The target was a DUF4357 domain-containing protein from Pseudomonadota.

Target sequence: MKKQSILHCDIKGLKARGYLVPNGFLVLKGSEAVHAERPSVKKWPWPRNMRQKLLEDGALIDKDVRLEFTEDVEFSSPSAAAAVIHGGHTNGLTAWKDWKGKTLKDMGSV

Starting nanobody, numbered sequentially along the chain: QVQLVETGGGLVQPGGSLRLSCTASGFINPNFARTWYRQAPGKQRELVAVIGMSTGRTNYTDSVRGRFTISRDNTKNMVYLQMNSLKPEDTAVYYCNVALSGSWGQGTQVTVSS

Predicted complex (target, then binder):
Amino acid sequence: MKKQSILHCDIKGLKARGYLVPNGFLVLKGSEAVHAERPSVKKWPWPRNMRQKLLEDGALIDKDVRLEFTEDVEFSSPSAAAAVIHGGHTNGLTAWKDWKGKTLKDMGSV
Amino acid sequence: QVQLVETGGGLVQPGGSLRLSCTASGFINPNFARTWYRQAPGKQRELVAVIGMSTGRTNYTDSVRGRFTISRDNTKNMVYLQMNSLKPEDTAVYYCNVALSGSWGQGTQVTVSS
Repeated sequence: MKKQSILHCDIKGLKARGYLVPNGFLVLKGSEAVHAERPSVKKWPWPRNMRQKLLEDGALIDKDVRLEFTEDVEFSSPSAAAAVIHGGHTNGLTAWKDWKGKTLKDMGSV
Repeated sequence: QVQLVETGGGLVQPGGSLRLSCTASGFINPNFARTWYRQAPGKQRELVAVIGMSTGRTNYTDSVRGRFTISRDNTKNMVYLQMNSLKPEDTAVYYCNVALSGSWGQGTQVTVSS
């Protein structure tokens, strides 16, 4: 398996994987997301709204203690992807890391 | 409170067919996806199929794609799983679920053997 461009997002023992793509960020099938949303969604509801849309589409399913992607999903940015996974507003430049733990911010990516 | 009831399981020969039904009652989000899972003895529960209730979009685990069809009846709040070309490895208890319901039914046993 090639190691290039795979990025990881770990939160509370959950694992998500994805890649930068020309128009955003692709989260891979089998990636996990937190079940509970952060309080910040009351002020910044986009992550809740997107998670609800994905649950309505079946692209995200409920596995009791976590959510799981049933297909690859393209987001508009690494921050948008991270927000869905974390259940609230998240800085994608620091949330997504390569296998060495180097963040997108460390790589100079936007 | 959400209540889920799975029916339609049974014993069938390899190559046969079964149609599973799921009734959901209680307070549920009518738009949230419905899912079929299955669990064989000694194995973890695995995804079988999912359907978006508002969009009708479907997805399947690879091992059943082309053989199983998930469908819905929104007016009756029912979901179905048509299972064709059944194989011994499809033997399991089948469960339906509504996303974020927090509830599981008893499931329905499907046994495929000659």

All structures and changes in binding described here came from computation, not from measurement.

The first mutant carried N29S in CDR1, where the asparagine had only grazed target Q52. It scored above the starting nanobody and became the template for the next edit. S29 made no lasting contact, but binder P30 now rested against target Q52 and E56, and binder T55 hydrogen-bonded to target D57, while binder N31 lost its packing on E56. The benefit probably came indirectly, from how the loops settled.

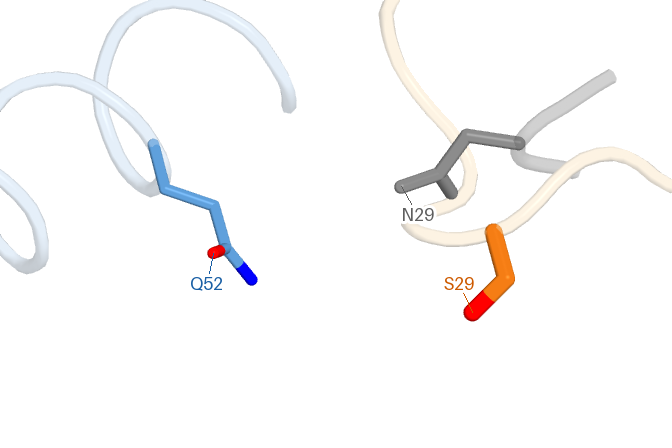
N29S beside target Q52, with the old side chain in gray, the new one in orange and the target in blue. Throughout, dashed lines are the polar contacts of just the one model drawn; a bond that most other predictions lack is treated as absent in the text.

Next, F32N replaced a CDR1 ring that lay against target Q52, L55 and E56. The edit was predicted to be strongly deleterious, and no reliable binding pose emerged. A small, polar amide probably could not cover this stretch of helix as phenylalanine had.

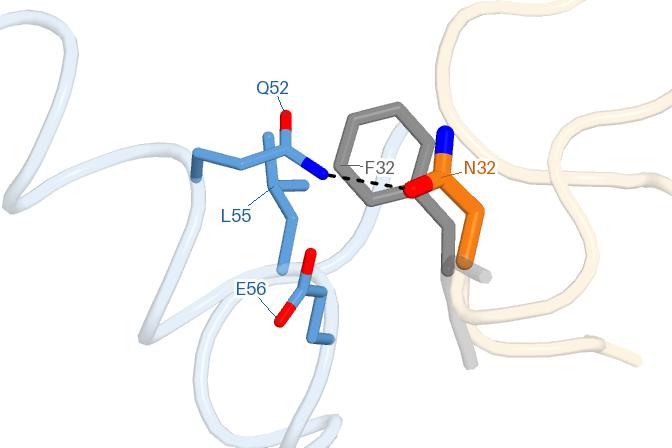
F32N with target Q52, L55 and E56.

The third mutant paired G52A in CDR2 with A99P in CDR3. The glycine had lightly touched target E56 and D57, and the alanine target L55 and D62. The pair was computed to be favorable, and both edits entered the template. P99 packed against target L55, while A52 stayed at the margin. The pose shifted, bringing binder Y37, L47 and R57 against target D64, K63 and G58, respectively, at the cost of some CDR1 packing. Proline may have stiffened CDR3 while offering the leucine a nonpolar surface, though neither edit was tested alone.

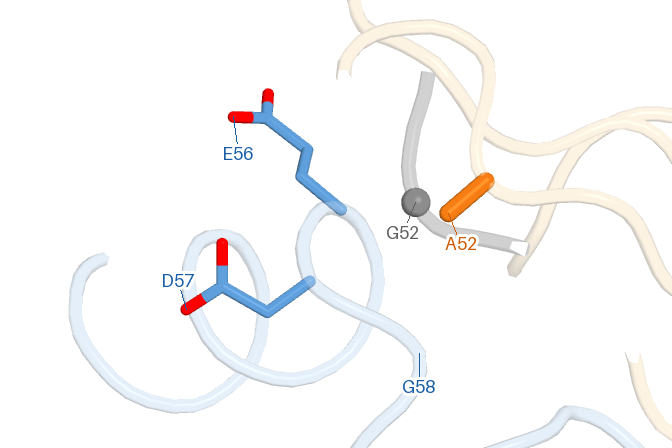
G52A with target E56, D57 and G58.

N31A, F32L and T35S were then combined in CDR1. N31 had packed against target E56 and F32 against target Q52, while T35 had skimmed target D62. This mutant scored far below the template. A31 and L32 made only glancing contact, and S35 had no stable partner. Shrinking these side chains together likely left the target helix poorly covered.

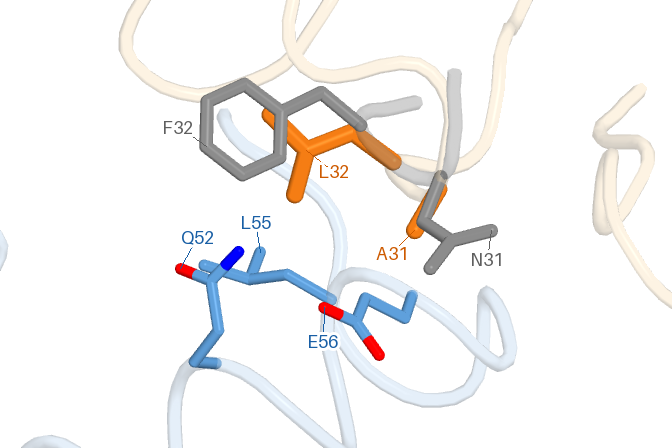
F32L and N31A with target Q52, L55 and E56.

I28T altered a CDR1 residue that had no persistent contact with the target. It was predicted to be deleterious. Threonine made no stable contact either, and although binder F32 gained packing on target E56, the contacts did not explain the decline.

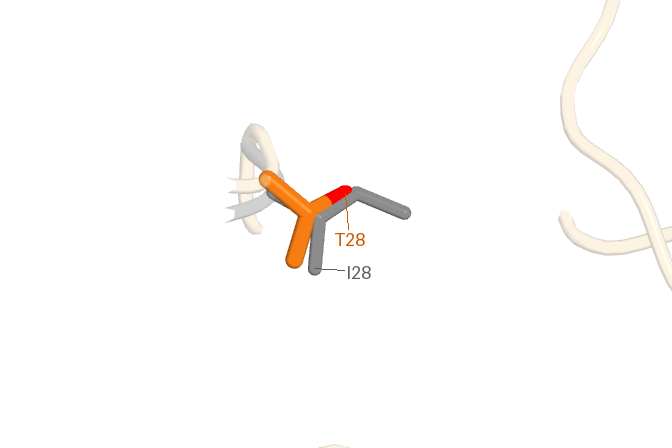
I28T, with no target residue near enough to be drawn.

The next mutant combined N31R in CDR1 with S54L and T55N in CDR2. N31 had rested on target E56, while S54 and T55 had brushed target E56 and D57, respectively. It scored above the template, and all three edits were carried forward. R31 kept the packing on E56 and added a salt bridge, N55 hydrogen-bonded to the backbone of D57, and L54 found no regular partner. Binder R57 also gained packing on target E71. A long, positive side chain and a polar amide plausibly suited the acidic end of the helix, but their contributions could not be separated.

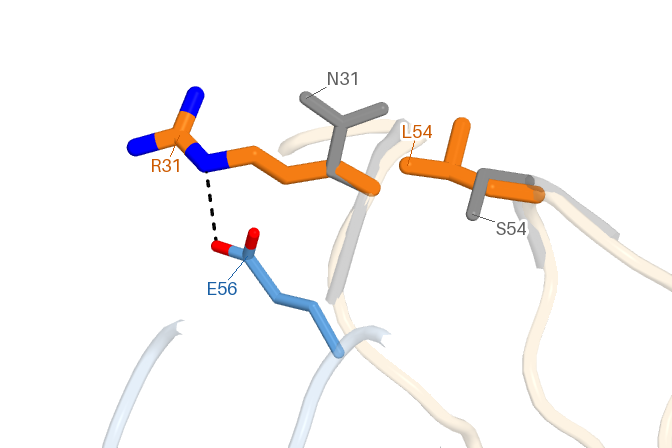
N31R and S54L with target E56.

P99H exchanged the CDR3 proline that sat against target L55. The result was computed to be highly unfavorable, even though histidine packed on target L55 and D62 and hydrogen-bonded to the latter. The pose shifted: CDR1 and CDR2 gained contacts with the target helix, but framework Y37 and L47 lost their packing on target D64 and K63, and binder R45 lost its salt bridge to D64. The local gains apparently could not make up for loosening the framework.

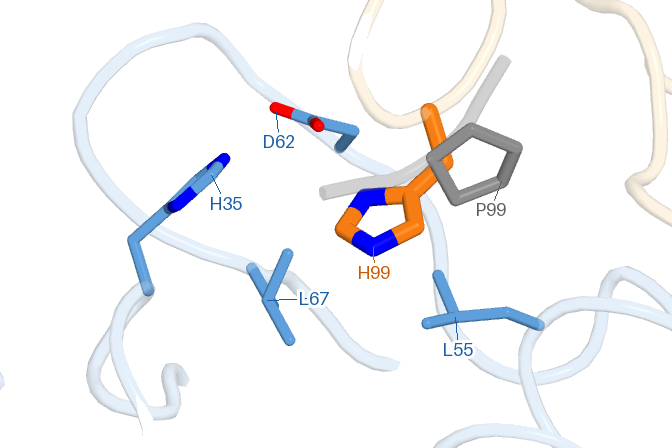
P99H with target H35, L55, D62 and L67.

R31Y and R57L replaced two binder arginines. R31 had formed a salt bridge with target E56. R57, in CDR2, had packed on target G58 and E71, hydrogen-bonded to target T70 and paired its charge with E71. The mutant scored far below the template and could not be placed on the target with confidence. Losing both positive charges opposite acidic residues was a likely cause.

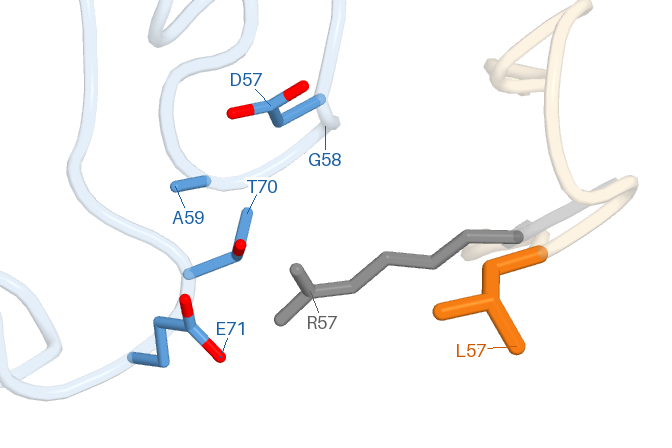
R57L, overlaid on the template's pose, with target D57, G58, A59, T70 and E71.

R57Y changed only the arginine that reached target G58, T70 and E71. This was predicted to be strongly deleterious, with no dependable pose. Tyrosine can pack and donate a hydrogen bond, so the result suggested that arginine's charge or flexible reach mattered here.

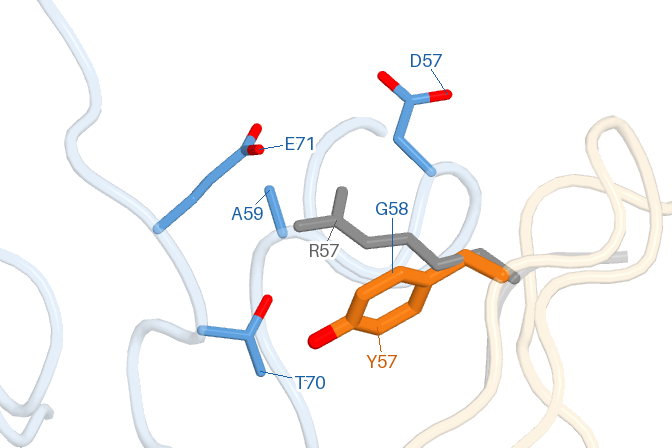
R57Y, overlaid on the template's pose, with target D57, G58, A59, T70 and E71.

I28T was then tried on the newer template, where the isoleucine still lacked a stable target contact. This time it was predicted to be about neutral, and it was not kept. Threonine again stayed out of the interface. The effect of this edit seemed to depend on the surrounding sequence.

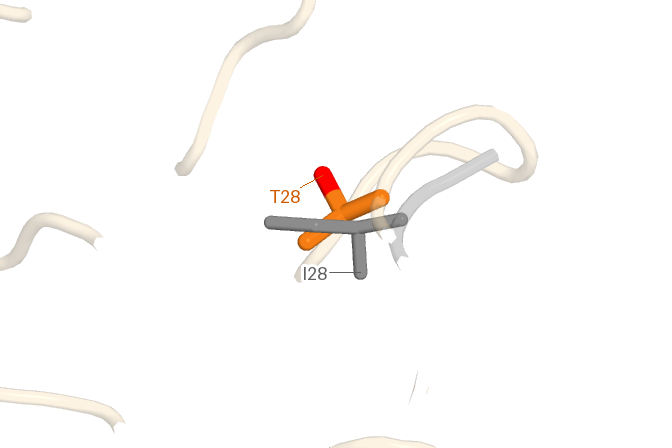
I28T, with no target residue within drawing distance.

Another mutant brought together R57K, N59D and P99L. R57 had engaged target G58, T70 and E71, N59 in CDR2 had grazed target I61 and T70, and P99 had leaned on target L55. The combination was computed to be very unfavorable and gave no convincing pose. Lysine retained the charge but lacked arginine's broad hydrogen-bonding tip, aspartate added negative charge near an acidic patch, and leucine added bulk. Any of these could have contributed.

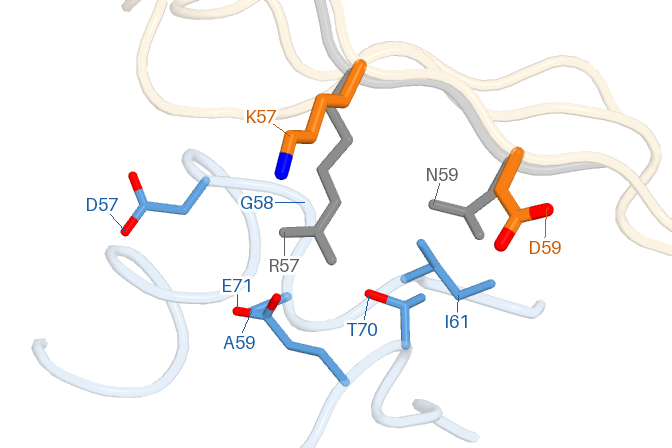
R57K and N59D, overlaid on the template's pose, with target D57, G58, A59, I61, T70 and E71.

N59E, P99M and L100H followed. N59 had lightly touched target I61 and T70, and P99 had packed on target L55. L100, in CDR3, had nestled against target H35, L55 and L67, with a backbone hydrogen bond to target D62. The mutant scored far below the template, and its placement was uncertain. A polar histidine may have fitted poorly in the leucine's largely nonpolar site, although the other edits could also have been responsible.

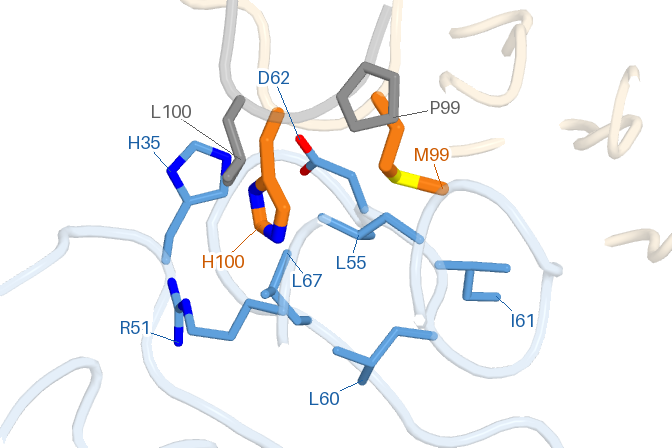
L100H and P99M, overlaid on the template's pose, with target H35, R51, L55, L60, I61, D62 and L67.

The next edits were R31K, F32W and A52P. R31 had held its salt bridge to target E56, whereas F32 had only skimmed target Q52 and E56, and A52 target E56, D57 and G58. Together they were predicted to be deleterious. K31 packed on E56 without the salt bridge, and W32 hardly reached it. P52 pressed against target D57 and G58, while binder R57 lost its packing on target G58 and E71 and its hydrogen bond to target T70. Weaker anchoring at binder positions 31 and 57 probably outweighed the new packing.

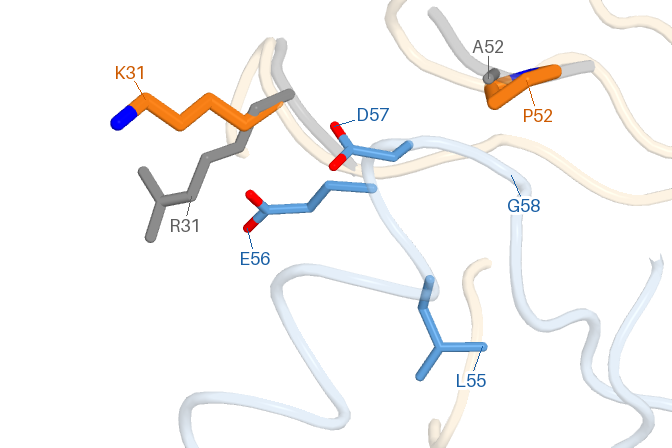
A52P and R31K with target L55, E56, D57 and G58.

R31T, F32Y and P99A changed the arginine paired with target E56, the ring brushing target Q52 and E56, and the proline on target L55. This set was computed to be unfavorable. T31 hydrogen-bonded to E56, Y32 lay across Q52, L55 and E56, and binder A33 formed a backbone hydrogen bond with L55. However, A99 made only faint contact, and binder Y37, L47 and V50 lost their packing on target D64, K63 and I61, respectively, with Y37 moving onto I61. Closer contact with the helix seemingly did not repay the lost salt bridge and framework packing.

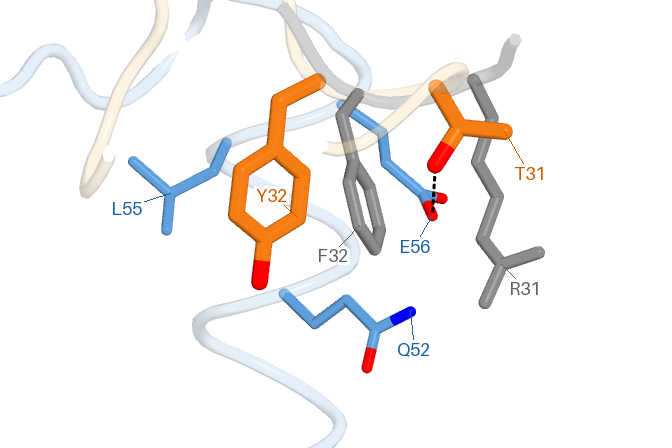
F32Y and R31T with target Q52, L55 and E56.

R57N put a short amide in place of the arginine that spanned target G58, T70 and E71. It scored far below the template. N57 held no lasting contact, and the pose shifted: binder F32 settled onto the target helix, while framework Y37, R45 and L47 lost contacts with target K63 and D64. Being short and neutral, asparagine could not replace the salt bridge, which may have helped to orient the whole nanobody.

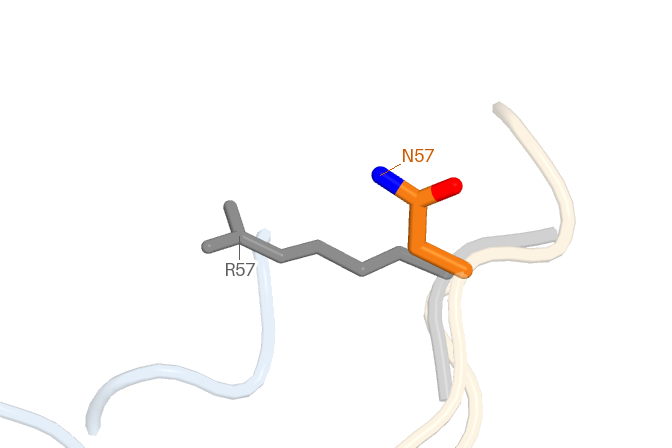
R57N, with the old binder overlaid on the new pose and no target residue near enough to be drawn.

V50F and P99T altered the CDR2 valine resting on target I61 and the proline resting on target L55. The pair was predicted to be strongly deleterious, and no trustworthy pose was found. The larger ring may have crowded the target near I61, or CDR3 may have lost the shape that proline gave it.

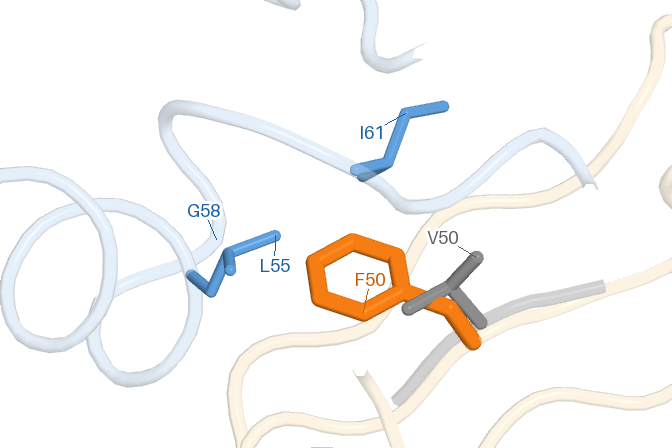
V50F with target L55, G58 and I61.

The best design was therefore the sixth mutant, which carried N29S, N31R, G52A, S54L, T55N and A99P. It scored far above the starting nanobody, and its interface was predicted with confidence.

Final sequence: QVQLVETGGGLVQPGGSLRLSCTASGFISPRFARTWYRQAPGKQRELVAVIAMLNGRTNYTDSVRGRFTISRDNTKNMVYLQMNSLKPEDTAVYYCNVPLSGSWGQGTQVTVSS

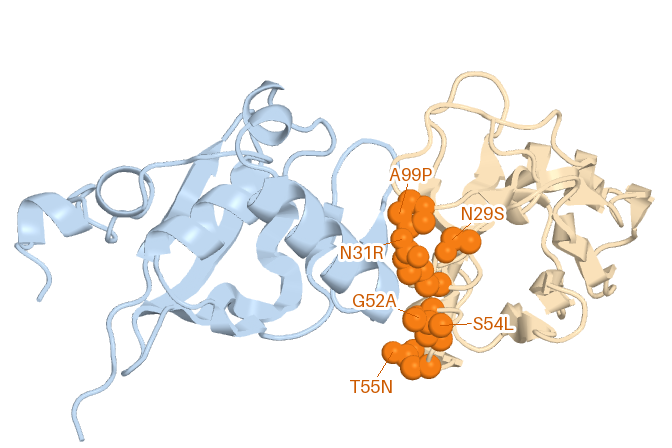
The final complex, with the target in pale blue, the binder in pale orange and the side chains that differ from the start as orange spheres.

Overall, the predictions favored a binder with compact nonpolar contacts flanked by positive charges. Binder P99 and L100 covered target L55, with L100 also reaching target H35 and L67, while binder L47 and V50 covered target I61. Arginines at binder positions 31, 45 and 57 paired with target E56, D64 and E71, respectively, and single edits gave the clearest support for R57. Binder N55 and Y37 supplied hydrogen bonds to the target backbone at D57 and D62, and the framework rings Y37 and W104 packed on target D64. An aromatic residue also appeared preferable at binder position 32, despite its light contact in the final model.

The predictions disfavored replacing binder R57, or placing asparagine at position 32 or histidine at 99. Extra bulk at 50, an acid at 59 and a polar residue at 100 also looked risky, though these appeared only alongside other edits. New contacts with the target helix were not favored when they came at the expense of the framework's hold on the target loop around K63 and D64.